Client: The target is the tRNA-splicing endonuclease from Thermococci, with this sequence: MIIFYLSGDRVFSTDQNAINGLYNKRYFGKVVEGKLFLSLLEAAYLVERGKIEVRDGKRKLSLEEIMNLGRARDELFDAKYLVYKDLRDRGYTVKSGLKFGSHFRVYRRGMEEHSEWLVWVVPENSRLSPNDITARVRVAHGVRKNMIMAIVDEDADVTYYKVEWVKF

The starting binder is: MKIRIRRPGKDEDIEKAKKKMLKFFEWLEEQFKDDPNVKIDKEMKFEDDDDFDGFTLSFTLILEIEEEQ

The two are predicted to dock like this:
């Protein structure tokens, strides 16, 4: 069992087996100066799958405690986790989409760079403005990626919609 | 700006997929129905979509959003 340590809003390990198995082979997290950092979403996923253990100092954190840390920092955390899990379970690699104004950047082996998804997580009862849509579509169009809305309903089901700028 | 929103779907429960799509479209319409800069056209098509891994059914919502200056 690979042990990760809580540090602010992330968890980290210096374990080389984690770097090889999770980062190099399965594309989890980011390596900075010999440390593998995972987001709280990644940590929750791997804890739920029994792949890692997370500690705050010497104390082992439960999945629910990790989820609560995420909830305290992000009101969309539960919805994001449902989408994250669904995509990972389908075999996609799921990375932060923050630099593209989206929640996730999603791809899998063999996918062309311009076939990657920019995923925006939206709970079903959210309120939207037209600019919420147009701004994200403009970014996706400019970087030649697919804009995806992931709708999370009250039953925790996730439905994906492709959102595109139509040019005539 | 004209925006198309569609859900490619290969689903063994096609009637459930249709119901979810209609609920989603009704939700979008409610968000924008009073906005004079948004015109909504709906259509349903059956088509293949290579971008969505071979889904064989698609529902399409077209949003026409007029952006001010």
């Amino acid at each position: 069992m690979i042990i990760f340590y809580l540090s602010g809003d992330r968890v980290f390990s210096t374990d080389q087996n984690a770097i090889n198995g999770l980062y190099n082979k399965r594309y989890f997290g980011k390596v900075v100066e010999g440390k593998l950092f995972l987001s709280l979403l990644e940590a929750a996923y791997l804890v739920e799958r029994g792949k890692i253990e997370v500690r705050d100092g010497k104390r082992k954190l439960s999945l629910e405690e990790i989820m609560n840390l995420g909830r305290a920092r992000d009101e969309l955390f539960d919805a994001k986790y449902l989408v994250y899990k669904d995509l990972r379970d389908r075999g996609y690699t799921v990375k932060s989409g923050l630099k593209f104004g989206s929640h996730f950047r999603v791809y899998r082996r063999g996918m062309e760079e311009h076939s990657e998804w920019l995923v925006w997580v939206v709970p079903e009862n959210s309120r939207l403005s037209p600019n919420d849509i147009t701004a994200r579509v403009r970014v996706a169009h400019g970087v030649r990626k697919n804009m995806i809305m992931a709708i999370v309903d009250e039953d925790a089901d996730v439905t994906y919609y492709k959102v595109e700028w139509v040019k005539f | 700006m004209k925006i198309r929103i569609r859900r490619p779907g290969k689903d063994e429960d096609i009637e459930k997929a249709k119901k979810k799509m209609l609920k989603f479209f009704e939700w979008l319409e409610e968000q924008f129905k009073d906005d004079p800069n948004v015109k909504i056209d709906k259509e349903m098509k059956f088509e293949d979509d290579d971008d969505f891994d071979g889904f064989t059914l698609s529902f399409t919502l077209i949003l026409e959003i007029e952006e001010e200056q």

Consultant: All structures and effects discussed here come from computation, not experiment.

Client: Would you classify the binder mutant Phe24Tyr/Glu67Gln as affinity-enhancing, affinity-reducing or neutral?

Consultant: Affinity-reducing, by prediction. Binder Phe24 packs against target Met149, Ile151 and Tyr161. Tyrosine gains a hydrogen bond to target Asp153 but leaves Met149, while Gln67 reduces a salt bridge with target Arg138 to a hydrogen bond. Either change could be responsible.

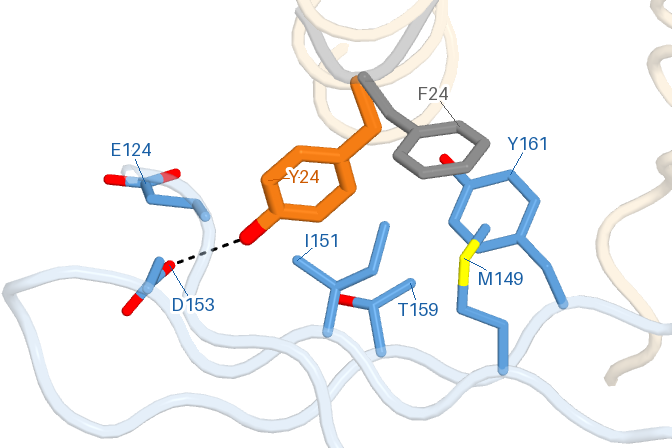
Phe24Tyr near target Met149, Ile151, Asp153 and Tyr161, with the old side chain gray, the new one orange and target residues blue. The close-ups each come from a single predicted structure, whose polar contacts are dashed; a bond that most other predictions lack is treated as absent in the text.

Client: Does Ile3Val/Arg6Phe/Asp49Ser improve complementarity with the target?

Consultant: No, predicted binding is essentially unchanged. The shorter Val3 only grazes the target helix around Ile133 and Val137. Phe6 loses arginine's salt bridge to target Glu164 but keeps the backbone hydrogen bond to Lys162 and removes a positive charge beside that lysine, so the effects may cancel.

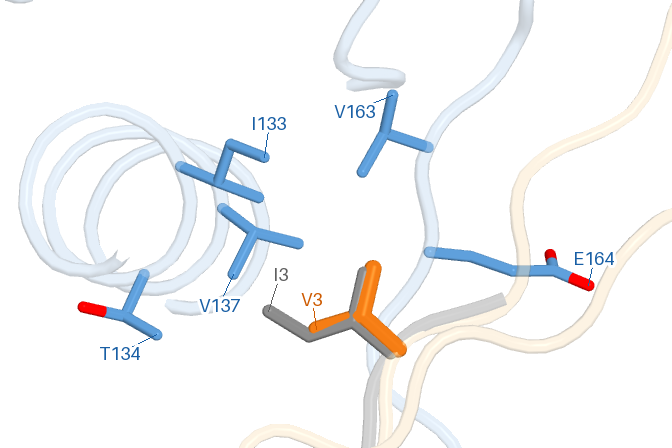
Ile3Val beside target Ile133, Thr134 and Val137.

Client: Is the binder worse than the running best after Ile3Pro/Trp27Tyr/Leu28Phe?

Consultant: Yes, it is predicted to bind far worse, with no reliable placement on the target. Proline tends to disrupt strands, and binder Ile3 lies in one that pairs with the target. Tyrosine may also fail to replace Trp27 against target Val122, Ser126 and Leu128.

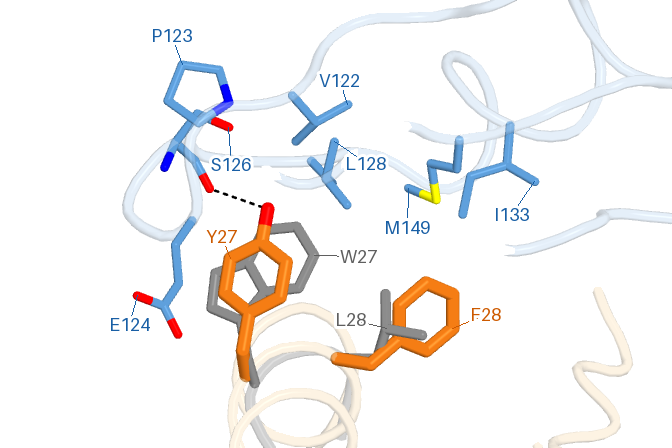
Trp27Tyr/Leu28Phe with target Val122, Ser126 and Leu128.

Client: Does Arg4Asn/Ile5Gln/Lys20Asn/Glu67Gln retain, exceed or fall short of the running best's binding?

Consultant: It falls far short in the prediction, and its binding mode is uncertain. The mutations remove charges that pair with target Glu164, Asp157 and Arg138, and put a polar group where binder Ile5 meets target Tyr161 and Val163. Their separate costs are unknown.

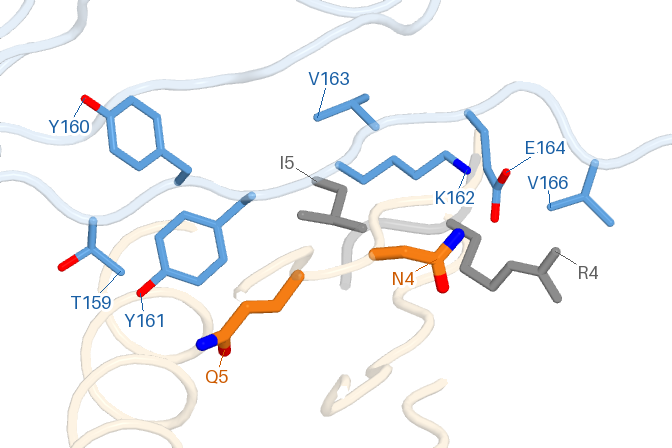
Arg4Asn/Ile5Gln, overlaid on the earlier pose, along target Tyr161, Val163 and Glu164.

Client: How would you classify Lys2Trp/Lys20Asn?

Consultant: As affinity-reducing in the model. Trp2 touches the same target residues as lysine, Val166 and Phe168, so its bulk finds no new partner. Asn20 exchanges a salt bridge with target Asp157 for hydrogen bonds to Thr159 and Tyr161, and binder Ile65 loses target Pro130.

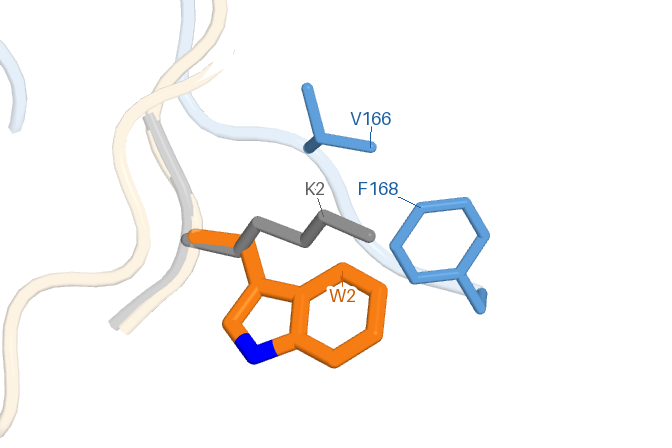
Lys2Trp beside target Val166 and Phe168.

Client: Does Gln31Glu/Phe32Leu/Asp35Tyr improve the fit?

Consultant: Yes, predicted binding improves, making this the running best. Glu31 keeps the hydrogen bond to target Leu128's backbone and adds a salt bridge with Arg127. Leu32 covers less than phenylalanine did, but Tyr35 joins it against target Ser129 and Pro130, which aspartate hardly reached. Both the charge pair and the ring packing plausibly help.

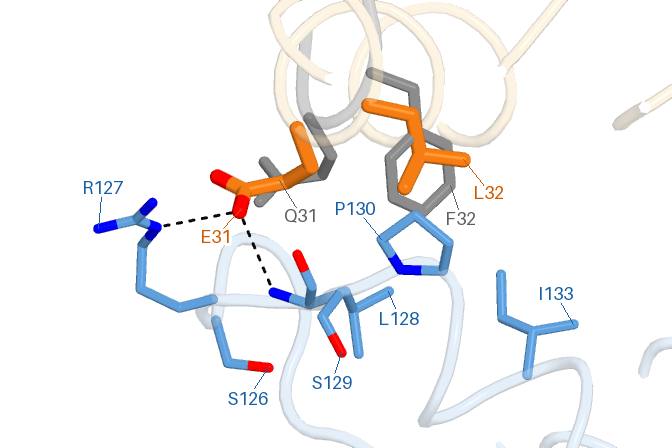
Gln31Glu/Phe32Leu by target Arg127, Leu128, Ser129 and Pro130.

Client: Does Lys20Ala/Leu28Val/Ile65Leu make it a worse binder?

Consultant: Yes, it is expected to bind worse. Binder positions 20 and 28 only brush the target before and after. The clearer loss is at 65, where isoleucine rests on target Pro130 and Thr134 and leucine makes no lasting contact, suggesting that branching matters.

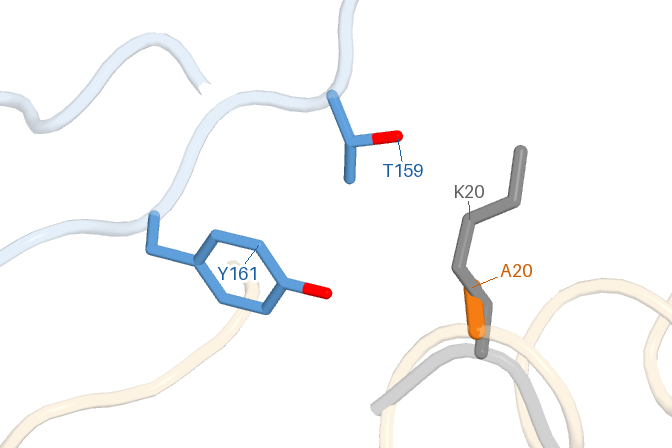
Lys20Ala near target Thr159 and Tyr161.

Client: Does Met21His/Phe55Tyr retain, exceed or fall short of the running best?

Consultant: It retains the predicted binding. His21 packs against and hydrogen-bonds to target Tyr161, which methionine only skimmed, while binder position 55 stays off the interface. The added contact brings no clear gain, and neither mutation is kept.

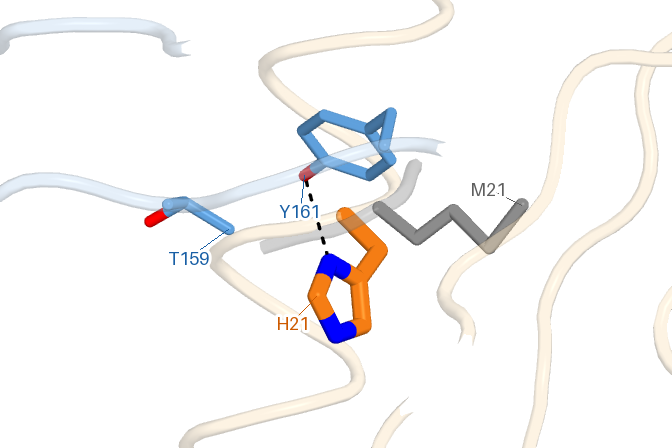
Met21His near target Thr159 and Tyr161.

Client: Is Phe24Leu/Leu32Val/Tyr35Gln enhancing, reducing or neutral?

Consultant: Strongly affinity-reducing, as computed. Leu24 holds target Met149 but loses Ile151 and Tyr161. Val32 keeps only target Pro130, Gln35 no longer makes steady contact, and binder Glu31 loses its hydrogen bond to target Leu128. Smaller side chains seem to leave both patches underfilled.

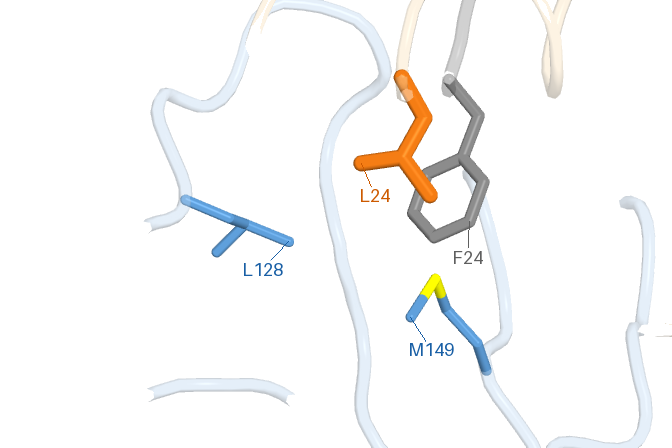
Phe24Leu with target Leu128 and Met149, the old binder overlaid on the new pose.

Client: Does Arg7Glu/Lys23Leu/Leu28Glu/Glu67Met improve complementarity?

Consultant: No, predicted binding worsens greatly, and no trustworthy complex emerges. Salt bridges to target Glu124 and Arg138 lose their binder partners. Glutamate also replaces binder Arg7, which lay on target Thr159 and Tyr161, and Leu28, where a charge could disturb the binder's own packing.

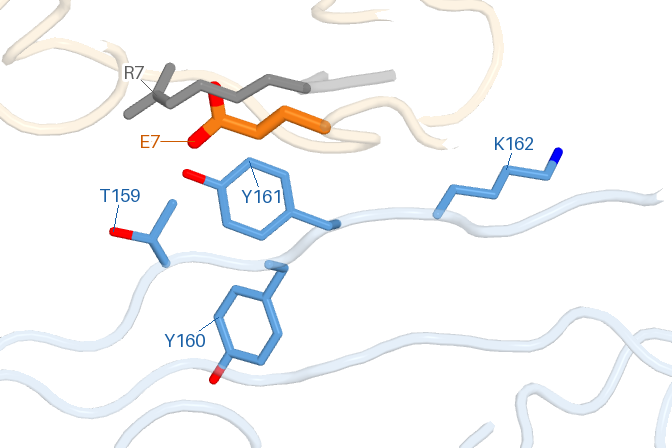
Arg7Glu beside target Thr159 and Tyr161.

Client: Is the binder worse after Ile3Val/Ile5His/Arg6Lys?

Consultant: Yes, far worse in the prediction, and it shifts on the target. Val3 now meets target Tyr161, His5 moves from Tyr161 and Val163 to Thr159, and backbone hydrogen bonds to target Lys162 and Val166 vanish. Ile3Val appeared earlier in a neutral mutant, so I suspect the polar histidine, though it is not isolated.

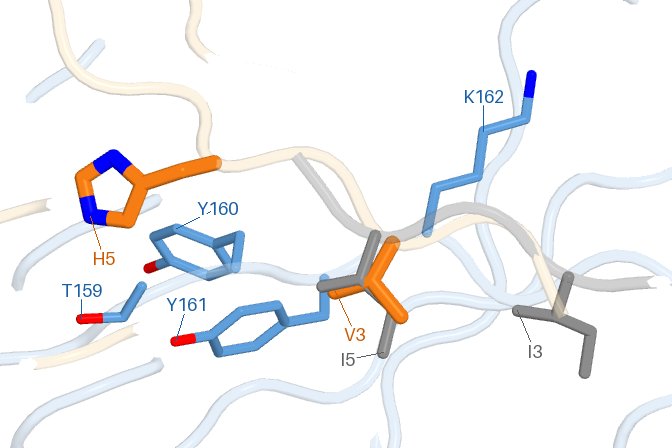
Ile3Val/Ile5His along target Thr159 to Lys162, the old binder overlaid on the new pose.

Client: Where does Ile5Glu/Leu32Glu stand against the running best?

Consultant: It falls far short by prediction, with no dependable docking arrangement. Binder Ile5 lay against target Tyr161 and Val163, and Leu32 against target Ser129 and Pro130. Burying carboxylates there would probably cost them their water without supplying opposite charges.

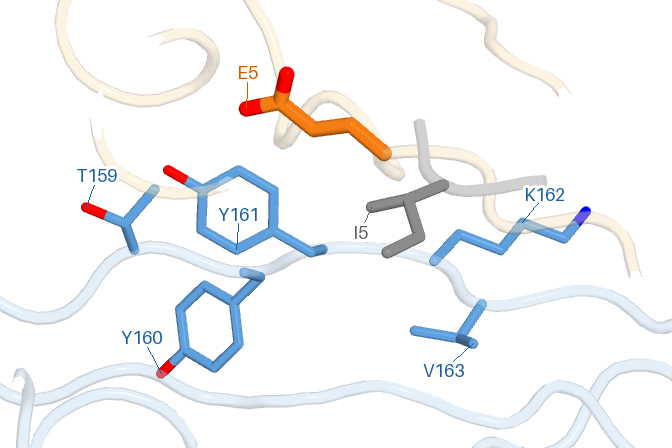
Ile5Glu, overlaid on the earlier pose, near target Tyr161 and Val163.

Client: How would you classify Glu12Lys/Met21His/Lys23Arg/Leu28Val?

Consultant: Predicted to be affinity-enhancing, so it becomes the running best. Arg23 forms salt bridges with target Glu124 and Asp153, where lysine reached only Glu124. His21 bonds to target Tyr161, Val28 settles against target Leu128, and Lys12 stays clear. Met21His and Leu28Val each appeared before in mutants that gained nothing, which points toward arginine, although the combination may matter.

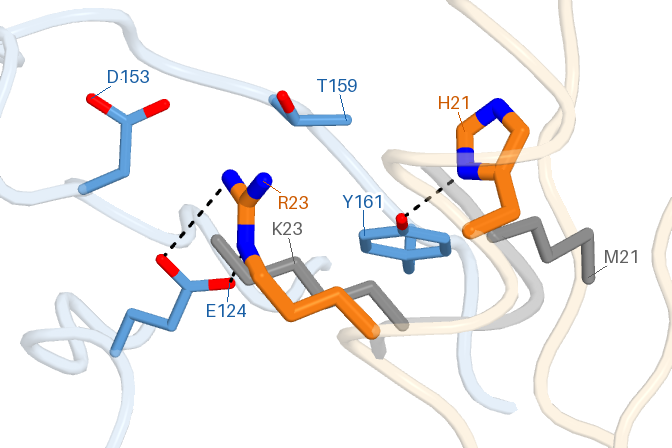
Met21His/Lys23Arg with target Glu124, Asp153 and Tyr161.

Client: Does Lys2Arg/Arg6Leu/Pro8Ala/Glu31Asp improve the interface?

Consultant: No, modelled binding stays about level. Unlike proline, Ala8 can donate a backbone hydrogen bond, and it pairs with target Tyr160. Against that, Leu6 gives up the salt bridge to target Glu164 and the shorter Asp31 loses target Arg127. Arg2 behaves like lysine. Gains and losses may offset, and none of these is kept.

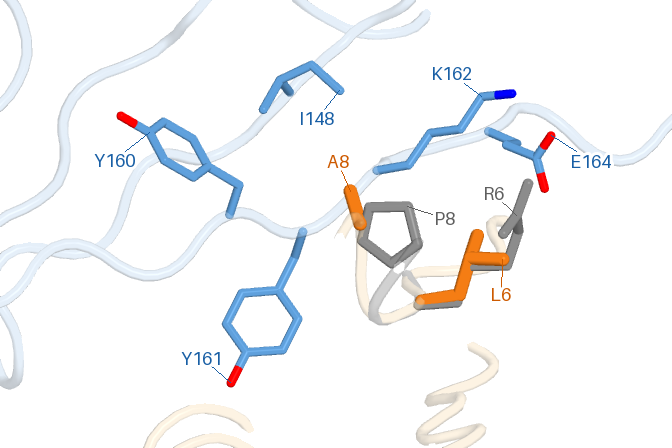
Arg6Leu/Pro8Ala along target Tyr160, Lys162 and Glu164.

Client: Is Pro8Lys/Phe25Ala a worse binder than the running best?

Consultant: No, it is predicted to bind better and becomes the running best. Neither new residue steadily touches the target, though binder Arg7 regains target Thr159. The contacts do not really explain the gain, which may come through the binder's own shape.

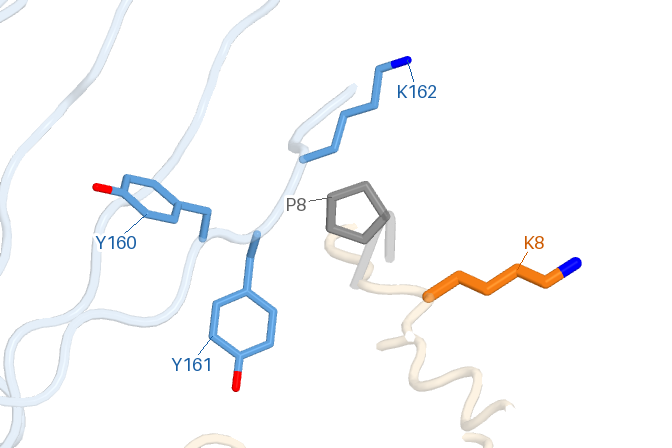
Pro8Lys near target Tyr160, Tyr161 and Lys162.

Client: Does Arg6Ala/Phe24Gln retain, exceed or fall short of that binding?

Consultant: It falls short, as predicted from the model. Ala6 keeps its backbone hydrogen bond but loses the salt bridge to target Glu164. Gln24 hydrogen-bonds to target Glu124 and Tyr161 while giving up packing on Met149 and Tyr161. Earlier neutral mutants also lacked that salt bridge, so losing the ring is the likelier cause.

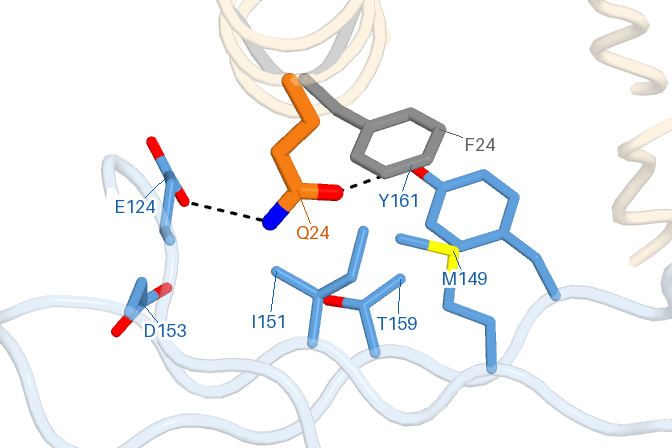
Phe24Gln among target Glu124, Met149, Ile151 and Tyr161.

Client: Which design is best overall?

Consultant: The one combining Gln31Glu/Phe32Leu/Asp35Tyr, Glu12Lys/Met21His/Lys23Arg/Leu28Val and Pro8Lys/Phe25Ala. It is predicted to bind far better than the start, with a confidently modelled interface. Its sequence is: MKIRIRRKGKDKDIEKAKKKHLRFAEWVEEELKDYPNVKIDKEMKFEDDDDFDGFTLSFTLILEIEEEQ

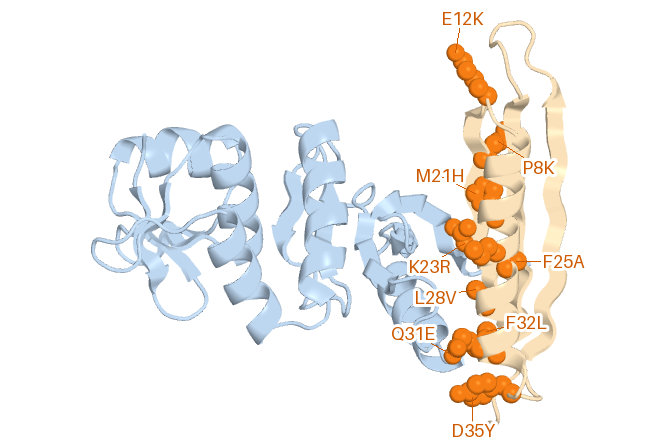
The whole final complex, with the target pale blue, the binder pale orange and side chains that differ from the start as orange spheres.

Client: What does this target want from a binder?

Consultant: The predictions favor an edge strand whose backbone, at binder positions 2, 4 and 6, pairs with target Val166, Glu164 and Lys162. Between them belong nonpolar side chains: Ile3 against the target helix and Ile5 against target Tyr161 and Val163. Position 6 appears tolerant, accepting phenylalanine or leucine.

On the binder's helix, they favor Phe24 over target Met149, Ile151 and Tyr161, and Trp27 against target Val122 and Leu128. Binder Leu32, Tyr35 and Ile65 cover target Pro130. Around this packing, they favor long, complementary charged side chains: binder Arg23 for target Glu124 and Asp153, Glu67 for target Arg138, and glutamate at 31 beside target Arg127.

They disfavor polar residues at binder position 5, proline at 3, shrinking or charging position 32, and replacing Phe24, even where that adds hydrogen bonds. Because every mutant combines several changes, these preferences for individual positions remain inferences.